Nanobody substitutions against a Thermomonosporaceae ATP-binding protein

The target is an ATP-binding protein from Thermomonosporaceae, or possibly one domain of it.

Target sequence: MPAVLLAPESPPLVLEPSDQAPAKARCYLTERFHELGHDDDFVGRLVVTELVTNSYKHVGVGRIVVRVFPDGCKPLTVIEVEDEGTALPVVRDEDGDAESGRGLLLMTQMVHDWGVRRLGKDGKIVWARCAR

Starting nanobody, numbered sequentially rather than by an antibody scheme: EVQLVESGGGLVKPGGSLRLSCAASGFTFSEYTTAWFRQAPGKEREFVSAISFIGVISYADSVKGRFTISRDNAKNSLYLQMNSLRAEDTAVYYCAASEVFRSKGPLRSDVDYWGQGTLVTVSS

Computed backbone of the complex, before any changes:
Amino acid sequence: MPAVLLAPESPPLVLEPSDQAPAKARCYLTERFHELGHDDDFVGRLVVTELVTNSYKHVGVGRIVVRVFPDGCKPLTVIEVEDEGTALPVVRDEDGDAESGRGLLLMTQMVHDWGVRRLGKDGKIVWARCAR
Amino acid sequence: EVQLVESGGGLVKPGGSLRLSCAASGFTFSEYTTAWFRQAPGKEREFVSAISFIGVISYADSVKGRFTISRDNAKNSLYLQMNSLRAEDTAVYYCAASEVFRSKGPLRSDVDYWGQGTLVTVSS
């Protein structure tokens, strides 16, 4: 088949920004990991929790889109969280909220790599690649 | 019109130092991941160091502890201080800009804009 098979084949999860969004993202992530044959979704659940939490807390408007798909070349699973804001992820110690700042630090230590792709004025995608 | 112009290359003895500069025009450097790559004769262009648009700094393992990247957003300029230079550091050094941040530094394919390069030769 041509390179078209590299496109995501399952529908993304579309969320409204809210304090319920991380829980919905975790349910979606677990289902996608089972579909992709993963034995363990702990790192995946940590990633979607952190990325979706950062999105609803720091952007707070528009939609949040979560995608989970295999990397085309390496035995890694890609988790993408897209939102409509230009606010970028922040790695910091939160005064009184250690989970926000520590979550990105912990994620950095547990994933293969992560990054940000800006979509101009339309938002951004924050992504991470987890080992299978 | 985007332009990246490198300067500061030259001939230096092993153990010596050089400071490279890159001046940008046509865009705001702080909104991009800005990076140095290098290409030795007969080799592929390889990542050296970057400062991302979120302020994360990364270095290739081969230069950690010897090279220091910095950026002056007011002057729209990127710098690379190269100390303890070795013959293996001989290469054309390229300034690069990318709309992408990666925790391990940008890939060549992430780069949106390249400079023309400045030659660094480390030789006795």
């Amino acid at each position: 088949m041509p390179a078209v098979l590299l496109a995501p084949e399952s529908p993304p999860l579309v969320l409204e920004p809210s304090d319920q969004a991380p829980a919905k993202a975790r349910c979606y992530l677990t289902e996608r990991f089972h579909e992709l044959g993963h034995d363990d979704d702990f790192v995946g659940r940590l990633v979607v929790t952190e990325l979706v939490t950062n999105s609803y807390k720091h952007v707070g408007v528009g939609r949040i889109v979560v995608r989970v798909f295999p990397d085309g070349c390496k035995p890694l699973t890609v988790i993408e969280v897209e939102d409509e804001g230009t606010a970028l992820p922040v790695v910091r110690d939160e005064d009184g909220d250690a989970e926000s700042g520590r979550g990105l630090l912990l994620m950095t230590q547990m994933v293969h790599d992560w990054g940000v792709r800006r979509l101009g004025k339309d938002g951004k995608i924050v992504w991470a690649r987890c080992a299978r | 019109e985007v332009q990246l112009v490198e300067s500061g290359g030259g001939l230096v003895k092993p153990g010596g130092s050089l400071r490279l500069s890159c001046a940008a025009s046509g865009f705001t450097f702080s909104e991009y991941t800005t990076a140095w790559f290098r290409q030795a004769p007969g080799k592929e262009r390889e990542f050296v160091s970057a400062i991302s648009f979120i302020g994360v700094i990364s270095y290739a393992d081969s230069v950690k502890g010897r090279f220091t990247i910095s950026r002056d957003n007011a002057k729209n300029s990127l710098y690379l201080q190269m100390n303890s230079l070795r013959a293996e550091d001989t290469a054309v050094y390229y300034c690069a800009a990318s709309e992408v941040f990666r925790s391990k530094g940008p890939l060549r394919s992430d780069v949106d804009y390249w400079g023309q390069g400045t030659l660094v030769t480390v030789s006795s």

All structures and effects of substitutions described here are computed predictions, not measurements.

Design 1. Q: With the starting nanobody as the baseline, is F53L+V100I something I'd regret ordering? A: Probably; predicted binding gets worse. In the baseline, F53 in CDR2 rests against target L88 and V116, while V100 in CDR3 only grazes V116. The variant has no reliable placement on the target. Leucine may cover that hydrophobic patch less well than an aromatic ring, but either substitution could be responsible.

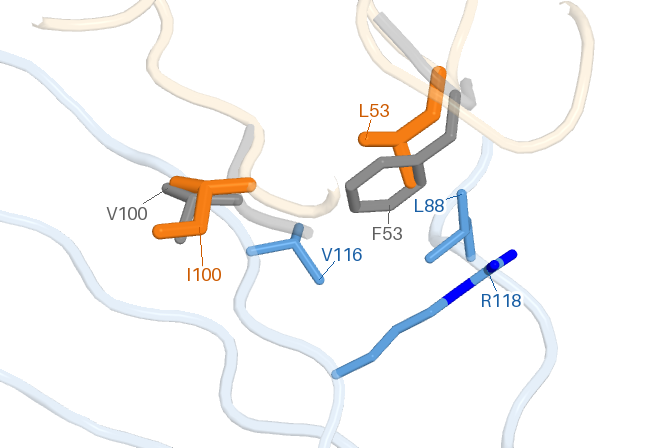
Binder F53L+V100I near target L88, V116 and R118, with old side chains gray, new ones orange and target residues blue. The close-ups each come from a single predicted structure, whose polar contacts are dashed; the text goes by what most predictions agree on, which may be fewer bonds.

Design 2. Q: Could you say whether the binder attaches better after F101I+S103G? A: No, it is predicted to attach about as before. In the baseline, these CDR3 residues make backbone hydrogen bonds to a target strand, F101 with V116 and S103 with W114, and the phenyl ring covers target W114, G115 and V116. The variant docks differently: I101 lies against target W114 and takes over its backbone bond, while G103 just brushes target T108 and Q109. The rearrangement may offset the lost contacts. The baseline stays.

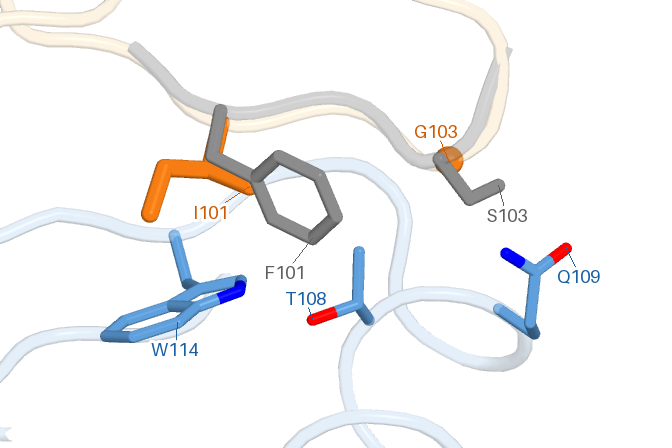
Binder F101I+S103G near target T108, Q109 and W114, with the old binder laid onto the new pose.

Design 3. Q: Were the binder to carry V100W+F101Q, how would it fare? A: It is predicted to do far worse than the baseline. Tryptophan adds bulk where valine hardly reaches target V116, and polar glutamine replaces the ring covering target W114 through V116. No dependable complex emerges, so crowding and lost hydrophobic contact are only possible explanations.

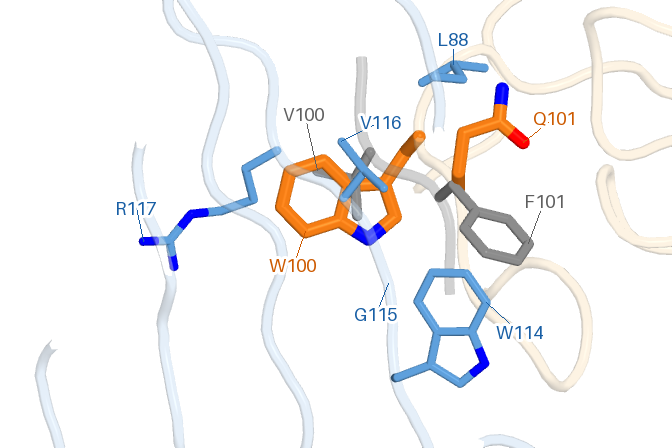
Binder V100W+F101Q near target L88, W114, G115, V116 and R117.

Design 4. Q: Would I regret ordering I54V+S58T? A: No, it improves predicted binding. In CDR2, I54 leans on target L88 and W114. The shorter V54 meets target P89 and W114 and forms a backbone hydrogen bond with V91, perhaps because it lets the loop approach more closely. Binder position 58 has no lasting contact as serine or threonine, though an indirect contribution is possible. Both substitutions enter the baseline.

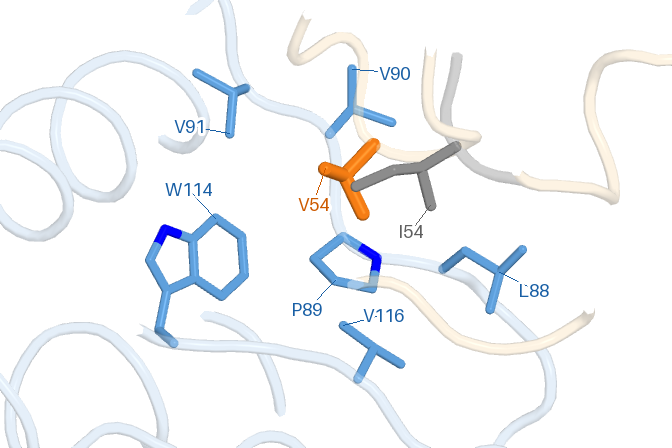
Binder I54V among target L88, P89, V90, V91, W114 and V116.

Design 5. Q: After V54I+E99L, does the binder attach better than before? A: Yes, it is predicted to attach better. Restored I54 returns to target L88 and W114, giving up the bond to V91. In CDR3, E99 already lies against target R118; L99 keeps that contact and adds a backbone hydrogen bond to it, while binder V100 now meets target R117. Longer pairing along the strand plausibly matters more than a negative charge beside arginine, although E99L is not tested alone. The baseline now carries S58T+E99L.

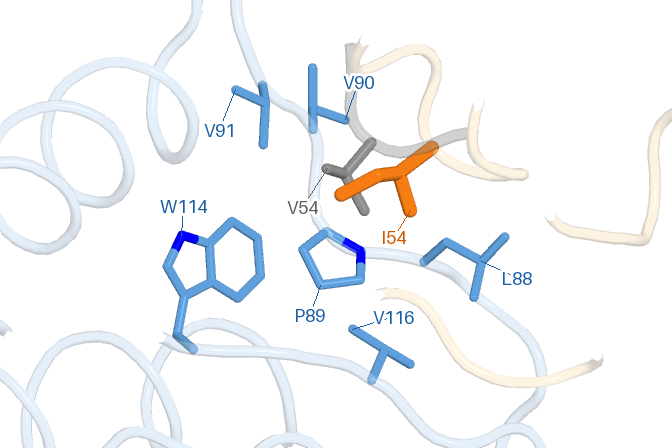
Binder V54I among target L88, P89, V90, V91, W114 and V116.

Design 6. Q: How would a binder carrying V56I fare? A: It is expected to be on par with the baseline. Valine and isoleucine at this CDR2 position both touch target V91, and the extra carbon finds no new partner. The baseline keeps valine.

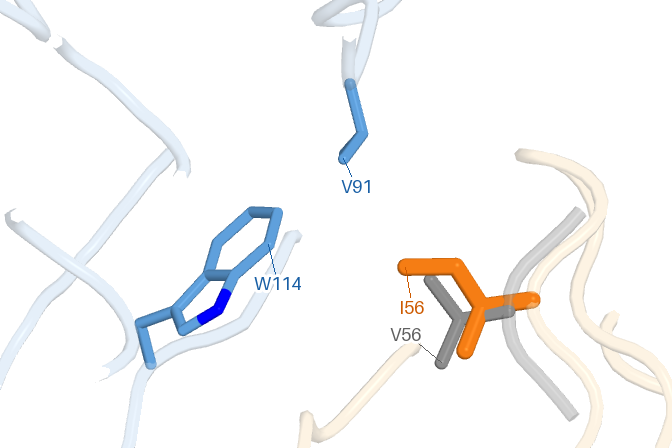
Binder V56I beside target V91 and W114.

Design 7. Q: Is E31Y+F101R an order I'd regret? A: Probably; predicted binding gets far worse. In the baseline, E31 in CDR1 hydrogen-bonds through its backbone to target R118, and F101 covers target W114 through V116. The variant cannot be placed with confidence. Charged arginine seems a poor match for that largely nonpolar patch, but the bulky tyrosine may also contribute.

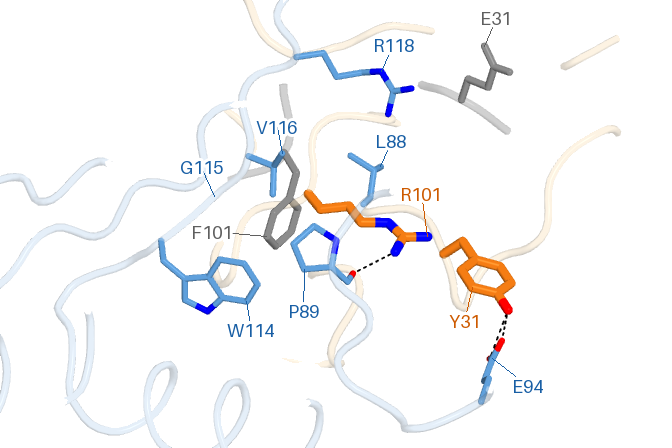
Binder E31Y+F101R with target residues including L88, W114, G115, V116 and R118.

Design 8. Q: Could you tell me whether F29L+V56I makes the binder attach better? A: No, predicted attachment is about as before. Neither phenylalanine nor leucine at CDR1 position 29 consistently reaches the target, and I56 again keeps the contact with target V91. Since V56I alone is neutral, F29L appears tolerated too. Neither is carried forward.

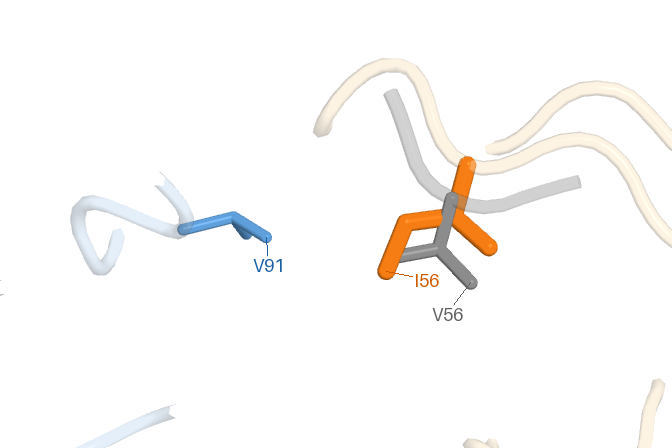
Binder V56I beside target V91.

Design 9. Q: Were the binder to carry F101S+K104Y, how would it compare? A: It is predicted to fall far below the baseline. Serine is too small to replace the ring over target W114 through V116. Binder K104 hydrogen-bonds to the backbone of target H112 and lies against D113, an acidic neighbour that should suit lysine. With no trustworthy model of the new complex, the two possible losses cannot be separated.

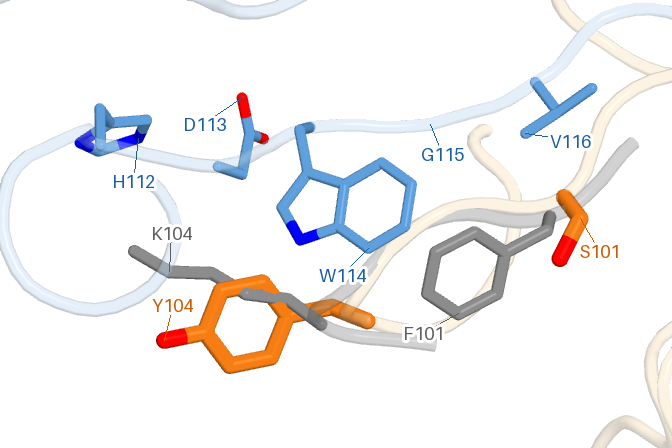
Binder F101S+K104Y along target H112, D113, W114, G115 and V116.

Design 10. Q: Binding-wise, would I regret F53Y+F101M? A: Probably; modelled binding is far worse. F53 contacts target L88, V116 and R118, whereas Y53, in a shifted binder, sits against P89 and W114 and hydrogen-bonds to the P89 backbone. M101 pairs with target W114 instead of V116, and binder I54 moves from target L88 to V91. Binder E31 and L99 both lose their bonds to target R118, which suggests that the new contacts do not repay the loss at that end of the strand.

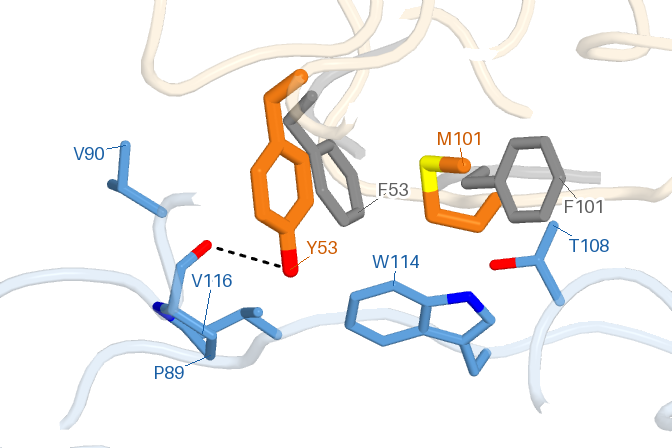
Binder F53Y+F101M near target P89, V90, T108, W114 and V116, with the old binder laid onto the new pose.

Design 11. Q: Does the binder attach better after S103Y+D110Y? A: No, it is predicted to attach far less well. S103 sits against target W114 and hydrogen-bonds to its backbone through both main chain and side chain, while D110, further along CDR3, has no stable contact. The variant finds no convincing position. Tyrosine probably cannot fit where serine's short hydroxyl does, though D110Y could also disturb the loop.

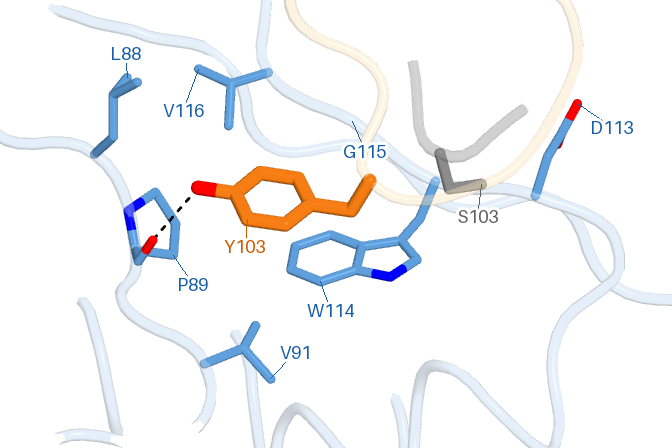
Binder S103Y with target residues including D113, W114, G115 and V116.

Design 12. Q: If the binder carried P106L, how would it fare? A: It is expected to do better than the baseline. Neither proline nor leucine at this CDR3 position makes a persistent target contact, so contacts do not explain the gain. Removing proline's backbone constraint might help the loop settle. The baseline becomes S58T+E99L+P106L.

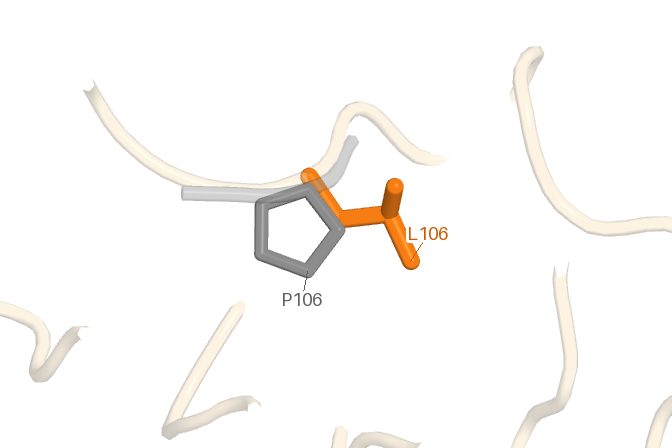
Binder P106L, with no target residue close enough to be drawn.

Design 13. Q: Is E31Q+F101V something I'd regret ordering? A: Probably; predicted binding drops sharply. Q31 preserves the backbone bond to target R118. V101 still pairs with target V116 and touches W114 and V116, but no longer covers G115. Binder V100 also loses target R117, while I54 gains target V91. Glycine has no side chain, so it may leave a hollow that a ring fills and valine cannot, although E31Q may share the blame.

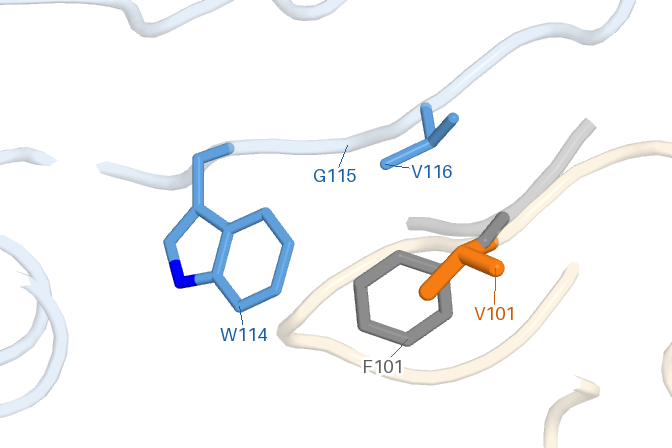
Binder F101V against target W114, G115 and V116.

Design 14. Q: Could you say whether attachment improves with I54V+F101L? A: No, the binder is predicted to attach far less well. Binder position 54 now touches target L88 as either isoleucine or valine. L101 retains the backbone bond to target V116 and the contact with W114, but loses the packing against G115 and V116. That points to F101L, without isolating it, and suggests that hydrophobicity alone is not enough here.

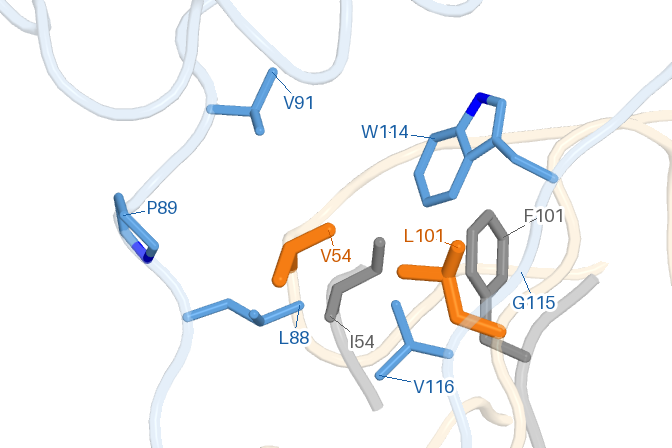
Binder I54V+F101L near target L88, P89, V91, W114, G115 and V116.

Design 15. Q: Were the binder to carry E31D+R102S, how would it do? A: It is predicted to do far worse than the baseline. D31 keeps the backbone bond to target R118 and adds a salt bridge to it. In CDR3, S102 still touches target W127, as R102 does, but neighbouring F101 loses its packing against target V116. A long, cationic arginine may suit the tryptophan ring and steady the loop better than serine. Whichever substitution is responsible, the salt bridge does not rescue the pair.

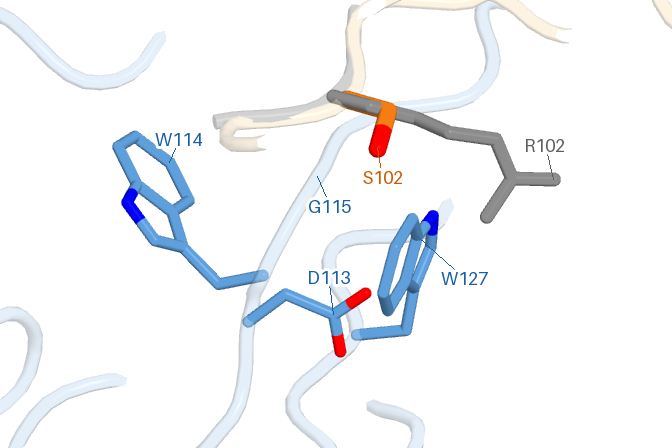
Binder R102S near target D113, W114, G115 and W127.

Design 16. Q: Would I regret ordering E31D+F101P? A: Probably; computed binding is far worse. The binder shifts, and D31 loses the hold that E31 has on target R118. P101 touches target L88, W114 and V116 and keeps a backbone bond to V116, but leaves G115 uncovered. Binder F53 trades target L88, V116 and R118 for V91 and W114, and I54 picks up target L105. Proline's rigid backbone may drive this rearrangement, though it is not tested alone.

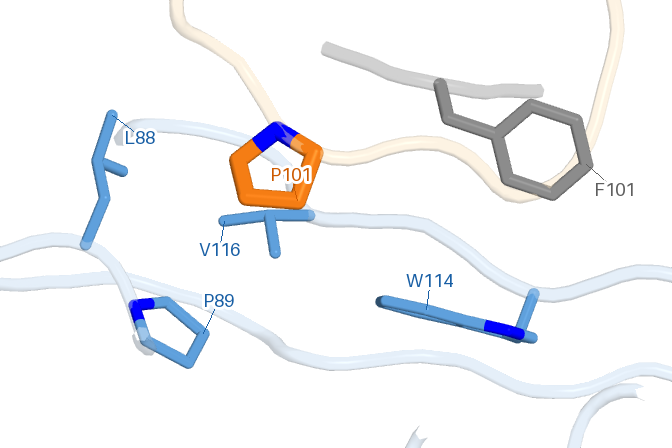
Binder F101P near target L88, P89, W114 and V116, with the old binder laid onto the new pose.

The best design overall is design 12, carrying S58T+E99L+P106L. Its interface is confidently modelled, and it is predicted to bind far better than the starting nanobody.

Final sequence: EVQLVESGGGLVKPGGSLRLSCAASGFTFSEYTTAWFRQAPGKEREFVSAISFIGVITYADSVKGRFTISRDNAKNSLYLQMNSLRAEDTAVYYCAASLVFRSKGLLRSDVDYWGQGTLVTVSS

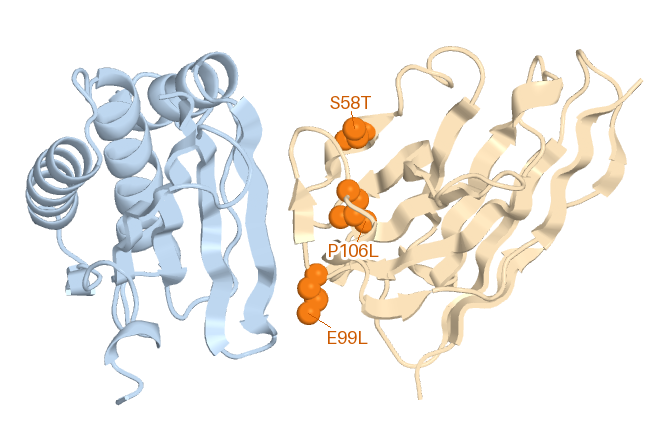
The whole final complex, with the target pale blue, the binder pale orange and side chains that differ from the start as orange spheres.

The predictions favor a binder whose CDR3 runs along the target strand from H112 to R118, with binder L99, F101 and S103 making backbone bonds to target R118, V116 and W114, respectively. They favor leucine at 99, a phenyl ring at 101 over target G115, and a small serine at 103. Long, basic R102 and K104 meet target W127 and D113. Alongside, hydrophobic F53 and I54 cover target L88, and the backbone of binder E31 holds target R118. Away from the interface, leucine is preferred to proline at binder 106, while the contribution of T58 remains unresolved.

Most of these preferences are inferred from paired substitutions. The clearest warning is against replacing binder F101: every such design is predicted to be far worse, except one that docks differently and merely breaks even. The predictions also discourage bulk at binder 100 or 103, replacing F53, shortening R102, and shifts that give up the bonds to target R118.